Nanobody substitutions against cellular retinoic acid binding protein 2

Target, cellular retinoic acid binding protein 2: MPNFSGNWKMKHSENFEELLKALGVNVMLRKIAVAAASKPAVEIKQDGETFYIKTFTTVRTTEINFKIGEEFEEQTVDGRPCKSLAKWESENKMVCEQRLLKGEGPKTSWSREMTNDGELILTMTADDVVCTRIYVRE

Starting nanobody, numbered sequentially rather than by an antibody scheme: ELQLVESGGGLVQAGGSLTVSCAASGRTISTYFLGWSRQAPGKERELVAVIMINGRTLYADTVKGRFTISRDNAKNTLYLQMNSLKPEDTAMYYCAAATLDNMPKIYWGQGTQVTVSG

Here is the predicted structure of the unmutated complex.
């Protein structure tokens, strides 16, 4: 069973601006986010079923702490508070469904998967729009 | 609360130049992303230029090479220098300031009219 712990750097990103557009993000904010998020880094600490994930960009740092199977609070990609629940889909893949605490919006989810080559795939979804990011260990 | 007031719009002949300004009050602009958008009659508002907190700039393809965005943090003012103006640059020009932290928000000014004749 792979361990997700490590410091990760992004090598590939697709559809991030399209994801933000699907979430209703204004074009000025989308262009800023794409330009500023060109070199995100991720720190993951895993202890059994318990995770700490920190994501860094030049403009924003986020941190989440969760246990598989237990609801936790975080924000959607566009910054709205939500309840999240992560579950294993397979030995190497967790999937997370989200629901907004207040208001309405597209259905959102994410997944994190370790490949056989030791790469980390983050998928973020808003309705039918899928953003994929691939990370490698530093 | 951050407030933004544009000025410097007016009538200018094609090929001419004009600088529009955006005076900020209520908060300093040093920690904001700043930008200009424009809206021509009957059209949607479009992004013209952005200046990042670190000074990096982004421009729409339609204005690249002709327009320059700049900021003066000491005067709490944003500028747009517009050169080689064309009739299709005619629009209401809006100043904007934005944050991307936990609560992303855009502050807009009231706009200043730029009219390019000929």

All structures and binding effects described here come from computation, not from measurement.

1. Predicted binding verdict, F33H in the binder: improved. In CDR1, F33 rests against target I32 and V59, and histidine keeps both contacts with a smaller, more polar ring. Elsewhere, binder N54 gains contact with target V59, and binder L100 with target R60. The benefit may come from the neighboring loops settling closer around the smaller ring. F33H is carried forward, making this candidate the template, the best design so far and the basis for the next substitution.

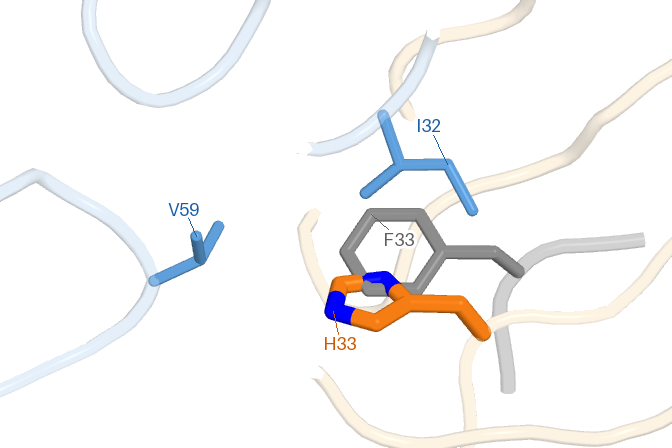
F33H beside target I32 and V59, with the old side chain in gray, the new one in orange and target residues in blue. Here and below, any dashes link polar atoms that lie close in one sampled model; the discussion ignores those that don't recur across predictions.

2. In the presence of A96W, predicted binding to the target appears greatly diminished. The methyl group of A96, at the base of CDR3, sits against target M28, whereas the tryptophan candidate cannot be placed on the target with confidence. There are no reliable new contacts to interpret, but a space that suits alanine is plausibly too tight for an indole ring. The template keeps A96.

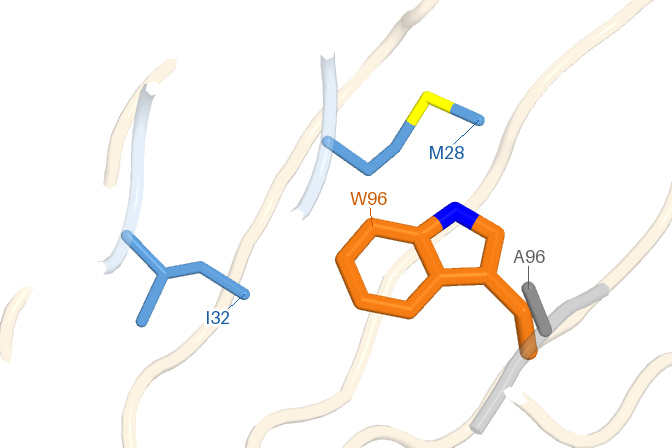
A96W with target M28 and I32.

3. The R56G substitution is predicted to be roughly neutral with respect to affinity for the target. R56 in CDR2 forms a hydrogen bond to the backbone of target A35, while glycine makes no lasting contact. The bond apparently adds little, perhaps because it barely repays the cost of immobilizing a long, well-hydrated side chain. The template is unchanged.

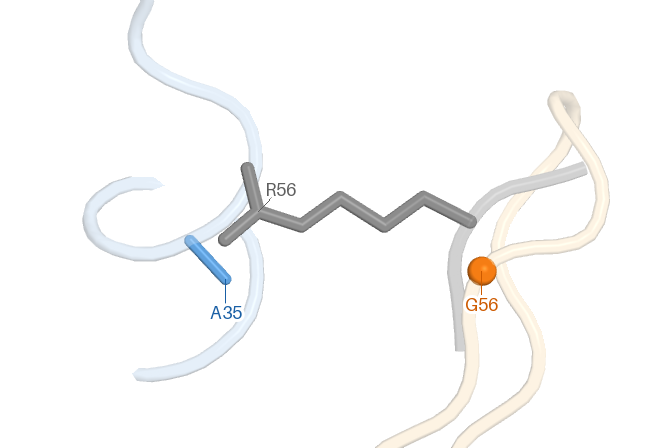
R56G with target A35.

4. P104Q seems to enhance computed affinity. In CDR3, P104 simply leans on target R80. Glutamine preserves that contact and adds hydrogen bonds to target D78 and to the backbone of target L23. Its amide can donate and accept hydrogen bonds, which the proline side chain cannot, and this probably makes it a better match for such a polar patch. P104Q joins F33H in the template.

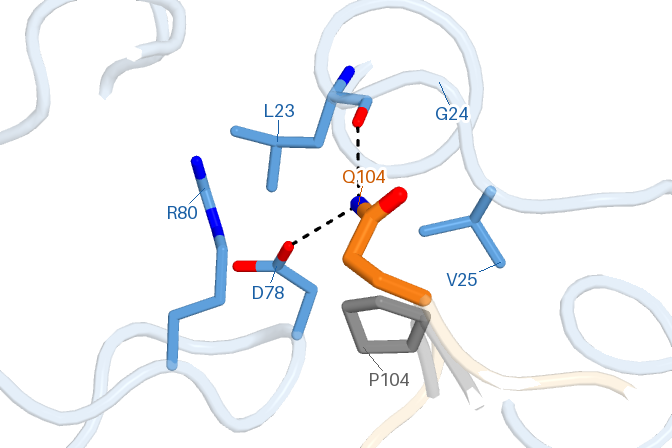
P104Q among target L23, G24, V25, D78 and R80.

5. After M103D, the binder is expected to bind far more loosely. M103 in CDR3 lies against target L20, V25 and D78, and its backbone forms a hydrogen bond with the backbone of that same D78. Aspartate holds none of these contacts. The loss also spreads, as binder H33 parts from target V59 and binder L100 from target I32 and A33. A short, charged side chain is probably ill suited to a hydrophobic patch that borders another carboxylate. The template keeps M103.

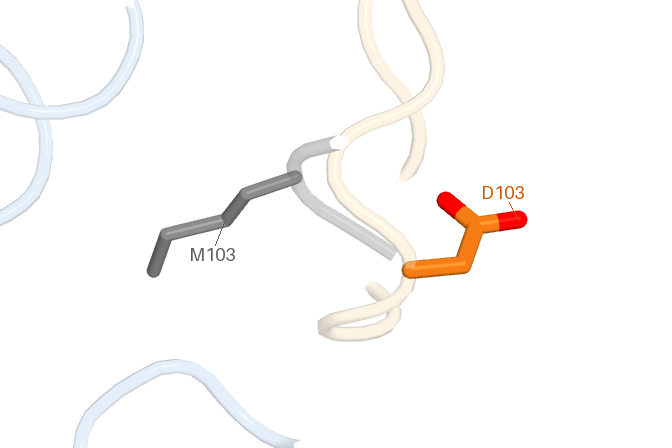
M103D, with the previous binder superimposed on the new pose.

6. Predicted binding verdict, N54I in the binder: steady. In this template, N54 of CDR2 only grazes target T58 and V59, and isoleucine finds no consistent partner. Binder framework residue L47 gains contact with target V27, while binder H33 loses target V59 and binder D101 loses its salt bridge to target R60. These shifts may offset one another or simply carry little weight. The substitution is not adopted.

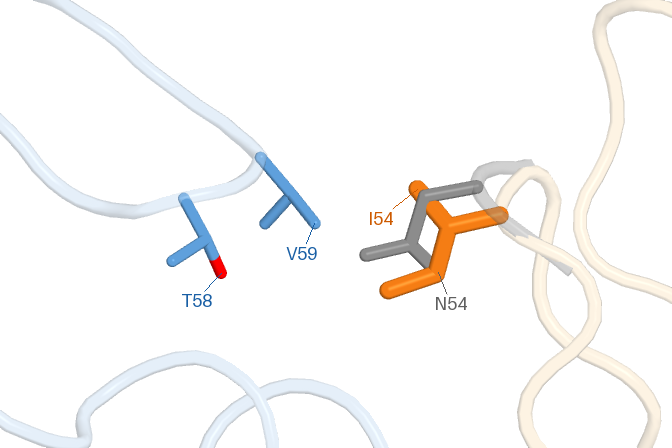
N54I with target T58 and V59.

7. In the presence of M103K, modelled binding appears diminished. Lysine retains methionine's packing against target V25 and D78 and the backbone bond to the latter, and it adds a hydrogen bond to the backbone of target V77. However, it gives up target L20 and brings a positive charge near target R60, to which binder L100 loses its backbone hydrogen bond. The long aliphatic stem may imitate methionine in part, which would explain a milder setback than with aspartate. Neither charge appears to suit the site, and M103 stays.

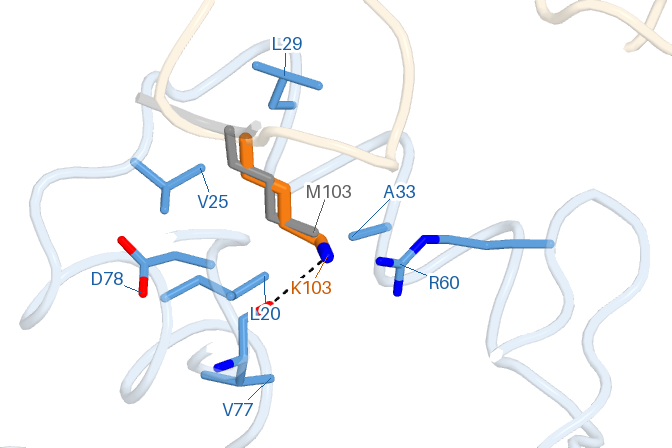
M103K among target L20, V25, R60, V77 and D78.

8. The L34M substitution is computed to have little effect on affinity. This CDR1 position only brushes target M28, whether it holds leucine or methionine. Exchanging similar hydrophobic side chains at so marginal a contact presumably changes little of what the target encounters. The template keeps L34.

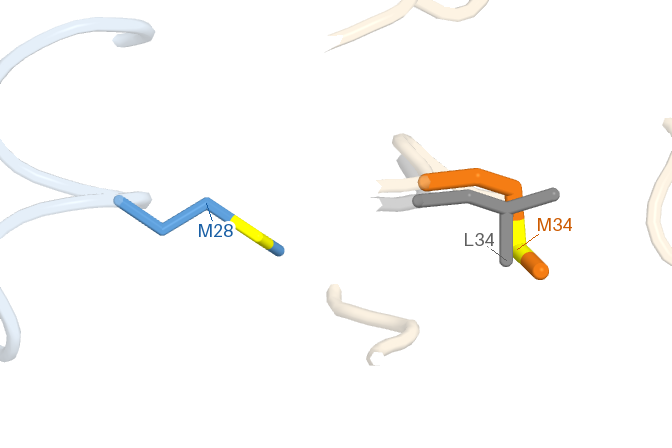
L34M with target M28.

9. A98G seems to enhance predicted affinity. A98 in CDR3 presses against target L29, whereas glycine only skims target M28 and L29. With less contact rather than more, the contacts alone do not explain the gain. Removing the methyl group may relieve crowding against the target helix or let the loop adopt a more comfortable backbone shape. The template becomes F33H/A98G/P104Q.

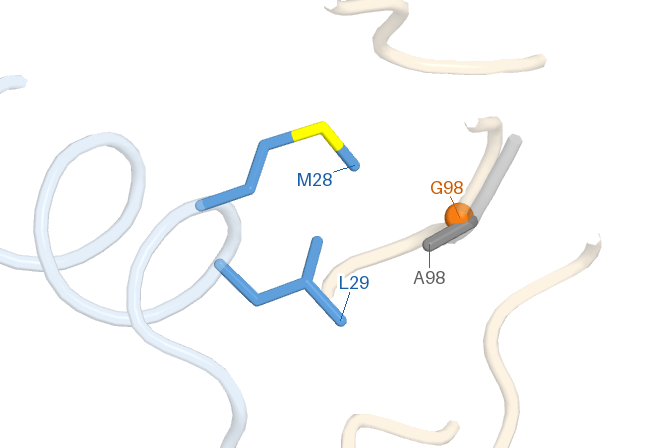
A98G with target M28 and L29.

10. After M52F, the binder is expected to bind much as before. M52 in CDR2 contacts target I32, and phenylalanine keeps that contact while also reaching target A35. Either hydrophobic side chain seems able to cover this part of the helix, and the ring's wider footprint brings no clear advantage. The template keeps M52.

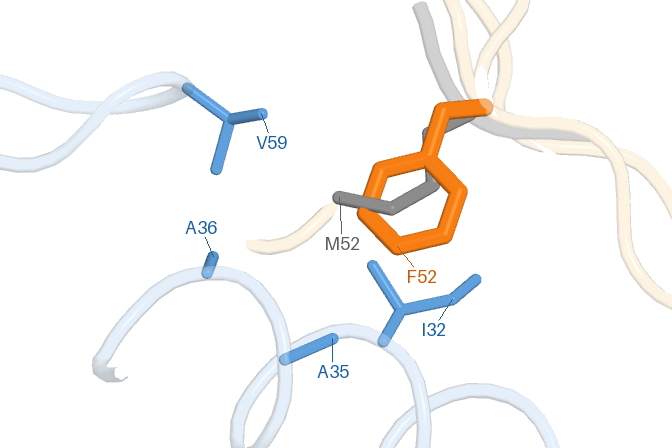
M52F near target I32, A35, A36 and V59.

11. Predicted binding verdict, N54Q in the binder: essentially unchanged. In the current template N54 rests on target V59, and the longer glutamine makes only glancing contact there. Together with the isoleucine candidate, this suggests that little depends on the side chain at this CDR2 position. N54 remains.

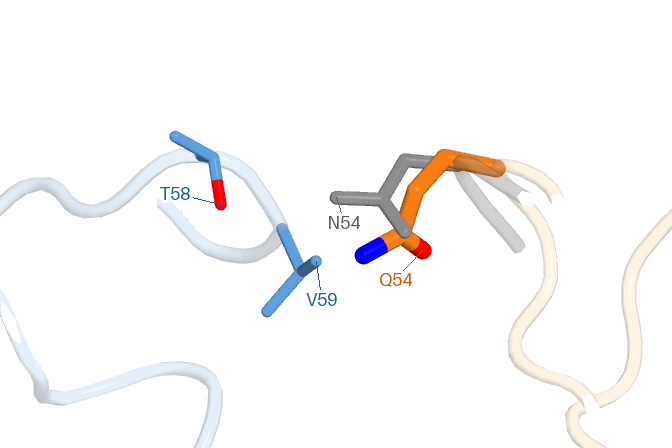
N54Q with target T58 and V59.

12. In the presence of I106L, computed binding appears unaffected. I106 in CDR3 lies against target N26 and L29, and leucine keeps both while adding target M28. The isomers have the same size and similar hydrophobicity, so they probably do much the same job despite their different branching. The template keeps I106.

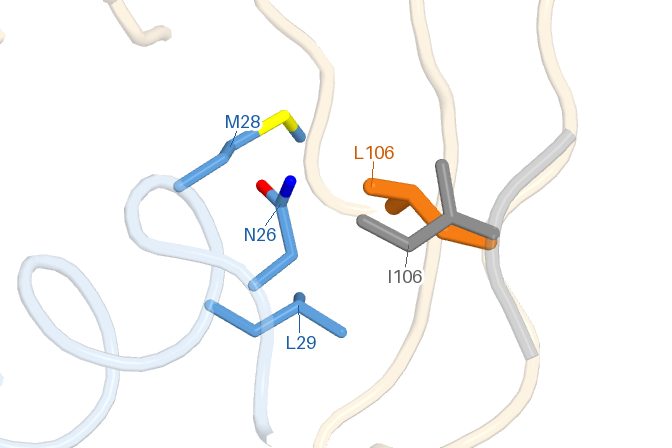
I106L with target N26, M28 and L29.

13. The L100F substitution reduces predicted affinity for the target. L100 in CDR3 nestles against target I32 and A33 and makes a backbone hydrogen bond to target R60. Phenylalanine retains all of this and extends to target L29 and V59, while binder M103 also picks up target L29. However, the salt bridge between binder D101 and target R60 disappears. That bridge is also lost with N54I at no clear cost, so strain from fitting the larger ring may contribute here. The template keeps L100.

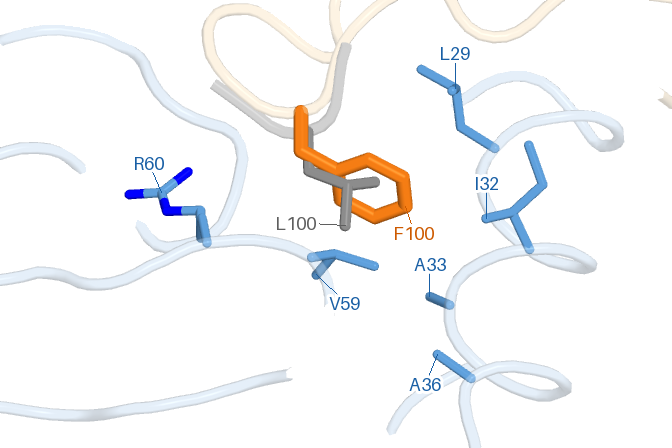
L100F among target L29, I32, A33, A36, V59 and R60.

14. R56Y seems to leave modelled affinity intact. Arginine's hydrogen bond to the backbone of target A35 gives way to a faint tyrosine contact with the same residue. As with glycine, losing the bond has no evident cost, which points to a tolerant position in CDR2. The template is unchanged.

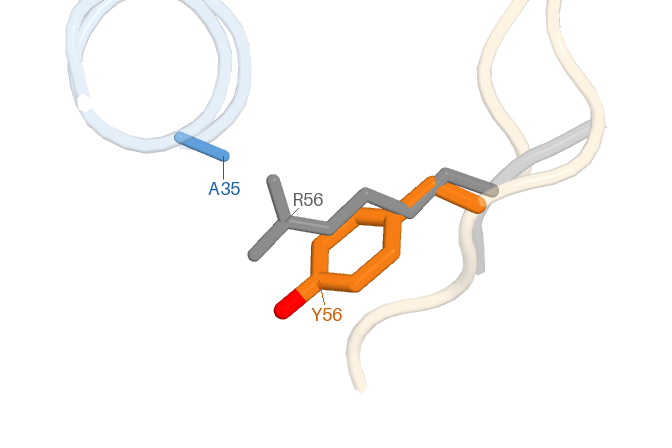
R56Y with target A35.

15. After N102F, the binder is predicted to bind more loosely. N102 in CDR3 lies just within reach of target D78 and G79, while phenylalanine settles against target L20, V25, L29 and D78. The added packing does not by itself account for the decline. Binder M103 already covers much of this patch, so the ring may compete with it for space or distort the loop. The template keeps N102.

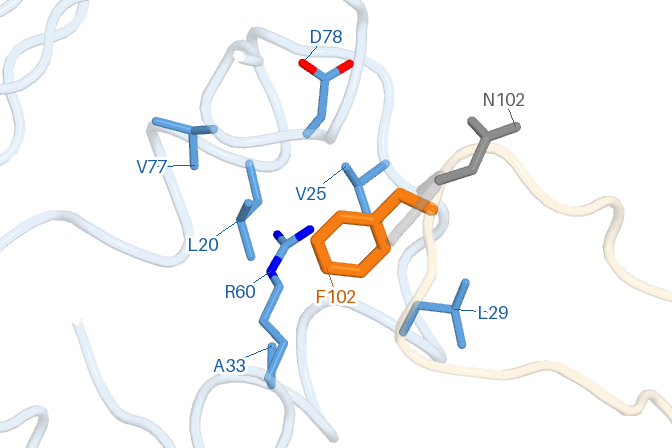
N102F near target L20, V25, L29 and D78.

16. Predicted binding verdict, G98F in the binder: worsened. Where glycine hardly meets target M28 and L29, phenylalanine bears on both and on target I32. Binder V50 and W108 gain contact with target M28, and binder M103 with target L29. Meanwhile, binder L47 loses target K31, and binder R56 loses its hydrogen bond to the backbone of target A35. The ring may act as a wedge that shifts the helix across the binder, consistent with glycine also outperforming alanine here. The template keeps G98.

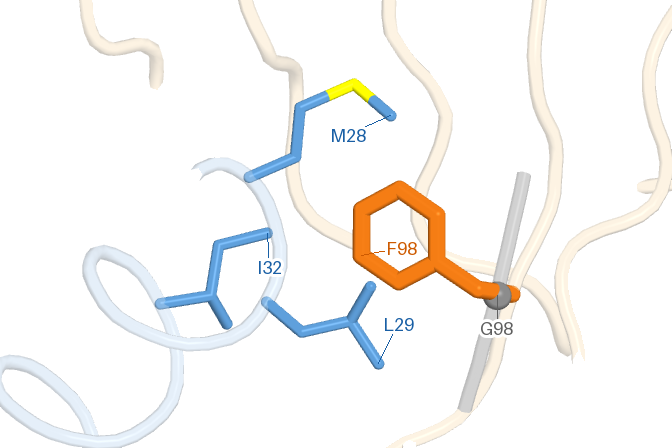
G98F with target M28, L29 and I32.

The best design overall is F33H/A98G/P104Q. It is predicted to bind far better than the starting nanobody, and its interface is modelled with confidence.

Final sequence: ELQLVESGGGLVQAGGSLTVSCAASGRTISTYHLGWSRQAPGKERELVAVIMINGRTLYADTVKGRFTISRDNAKNTLYLQMNSLKPEDTAMYYCAAGTLDNMQKIYWGQGTQVTVSG

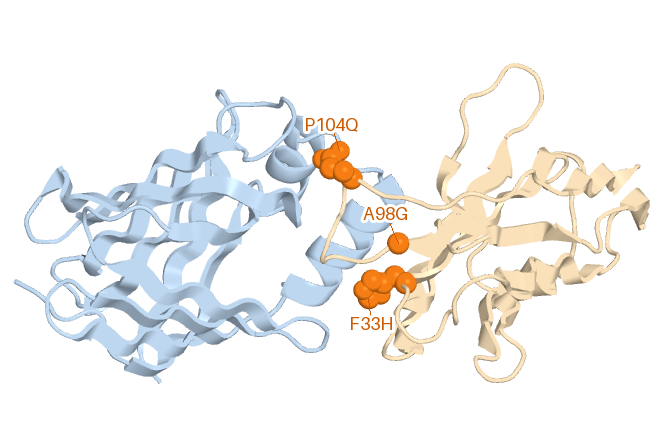
The whole final complex, with the target in pale blue, the binder in pale orange and the side chains that differ from the start as orange spheres.

For this target, the predictions favor a binder that covers the helical face from target M28 to A35 with mostly hydrophobic side chains of modest size. Binder L47, V50, M52, L58, L100 and I106 supply that surface, alongside position 33, where histidine is preferred to phenylalanine. Close to target M28 and L29, they favor leaving room, with alanine at binder position 96 and glycine at 98.

Further along CDR3, the favored arrangement places uncharged M103 against target L20 and V25, with its backbone bonded to target D78. Beside it, the amide of binder Q104 forms hydrogen bonds to target D78 and the backbone of target L23, while binder D101 pairs with target R60. Binder positions 34, 52, 54, 56 and 106 tolerate the substitutions tried but gain nothing clear from them. The predictions argue against either charge at binder position 103 and against bulky aromatic rings at 96, 98, 100 and 102, even where a ring touches more of the target.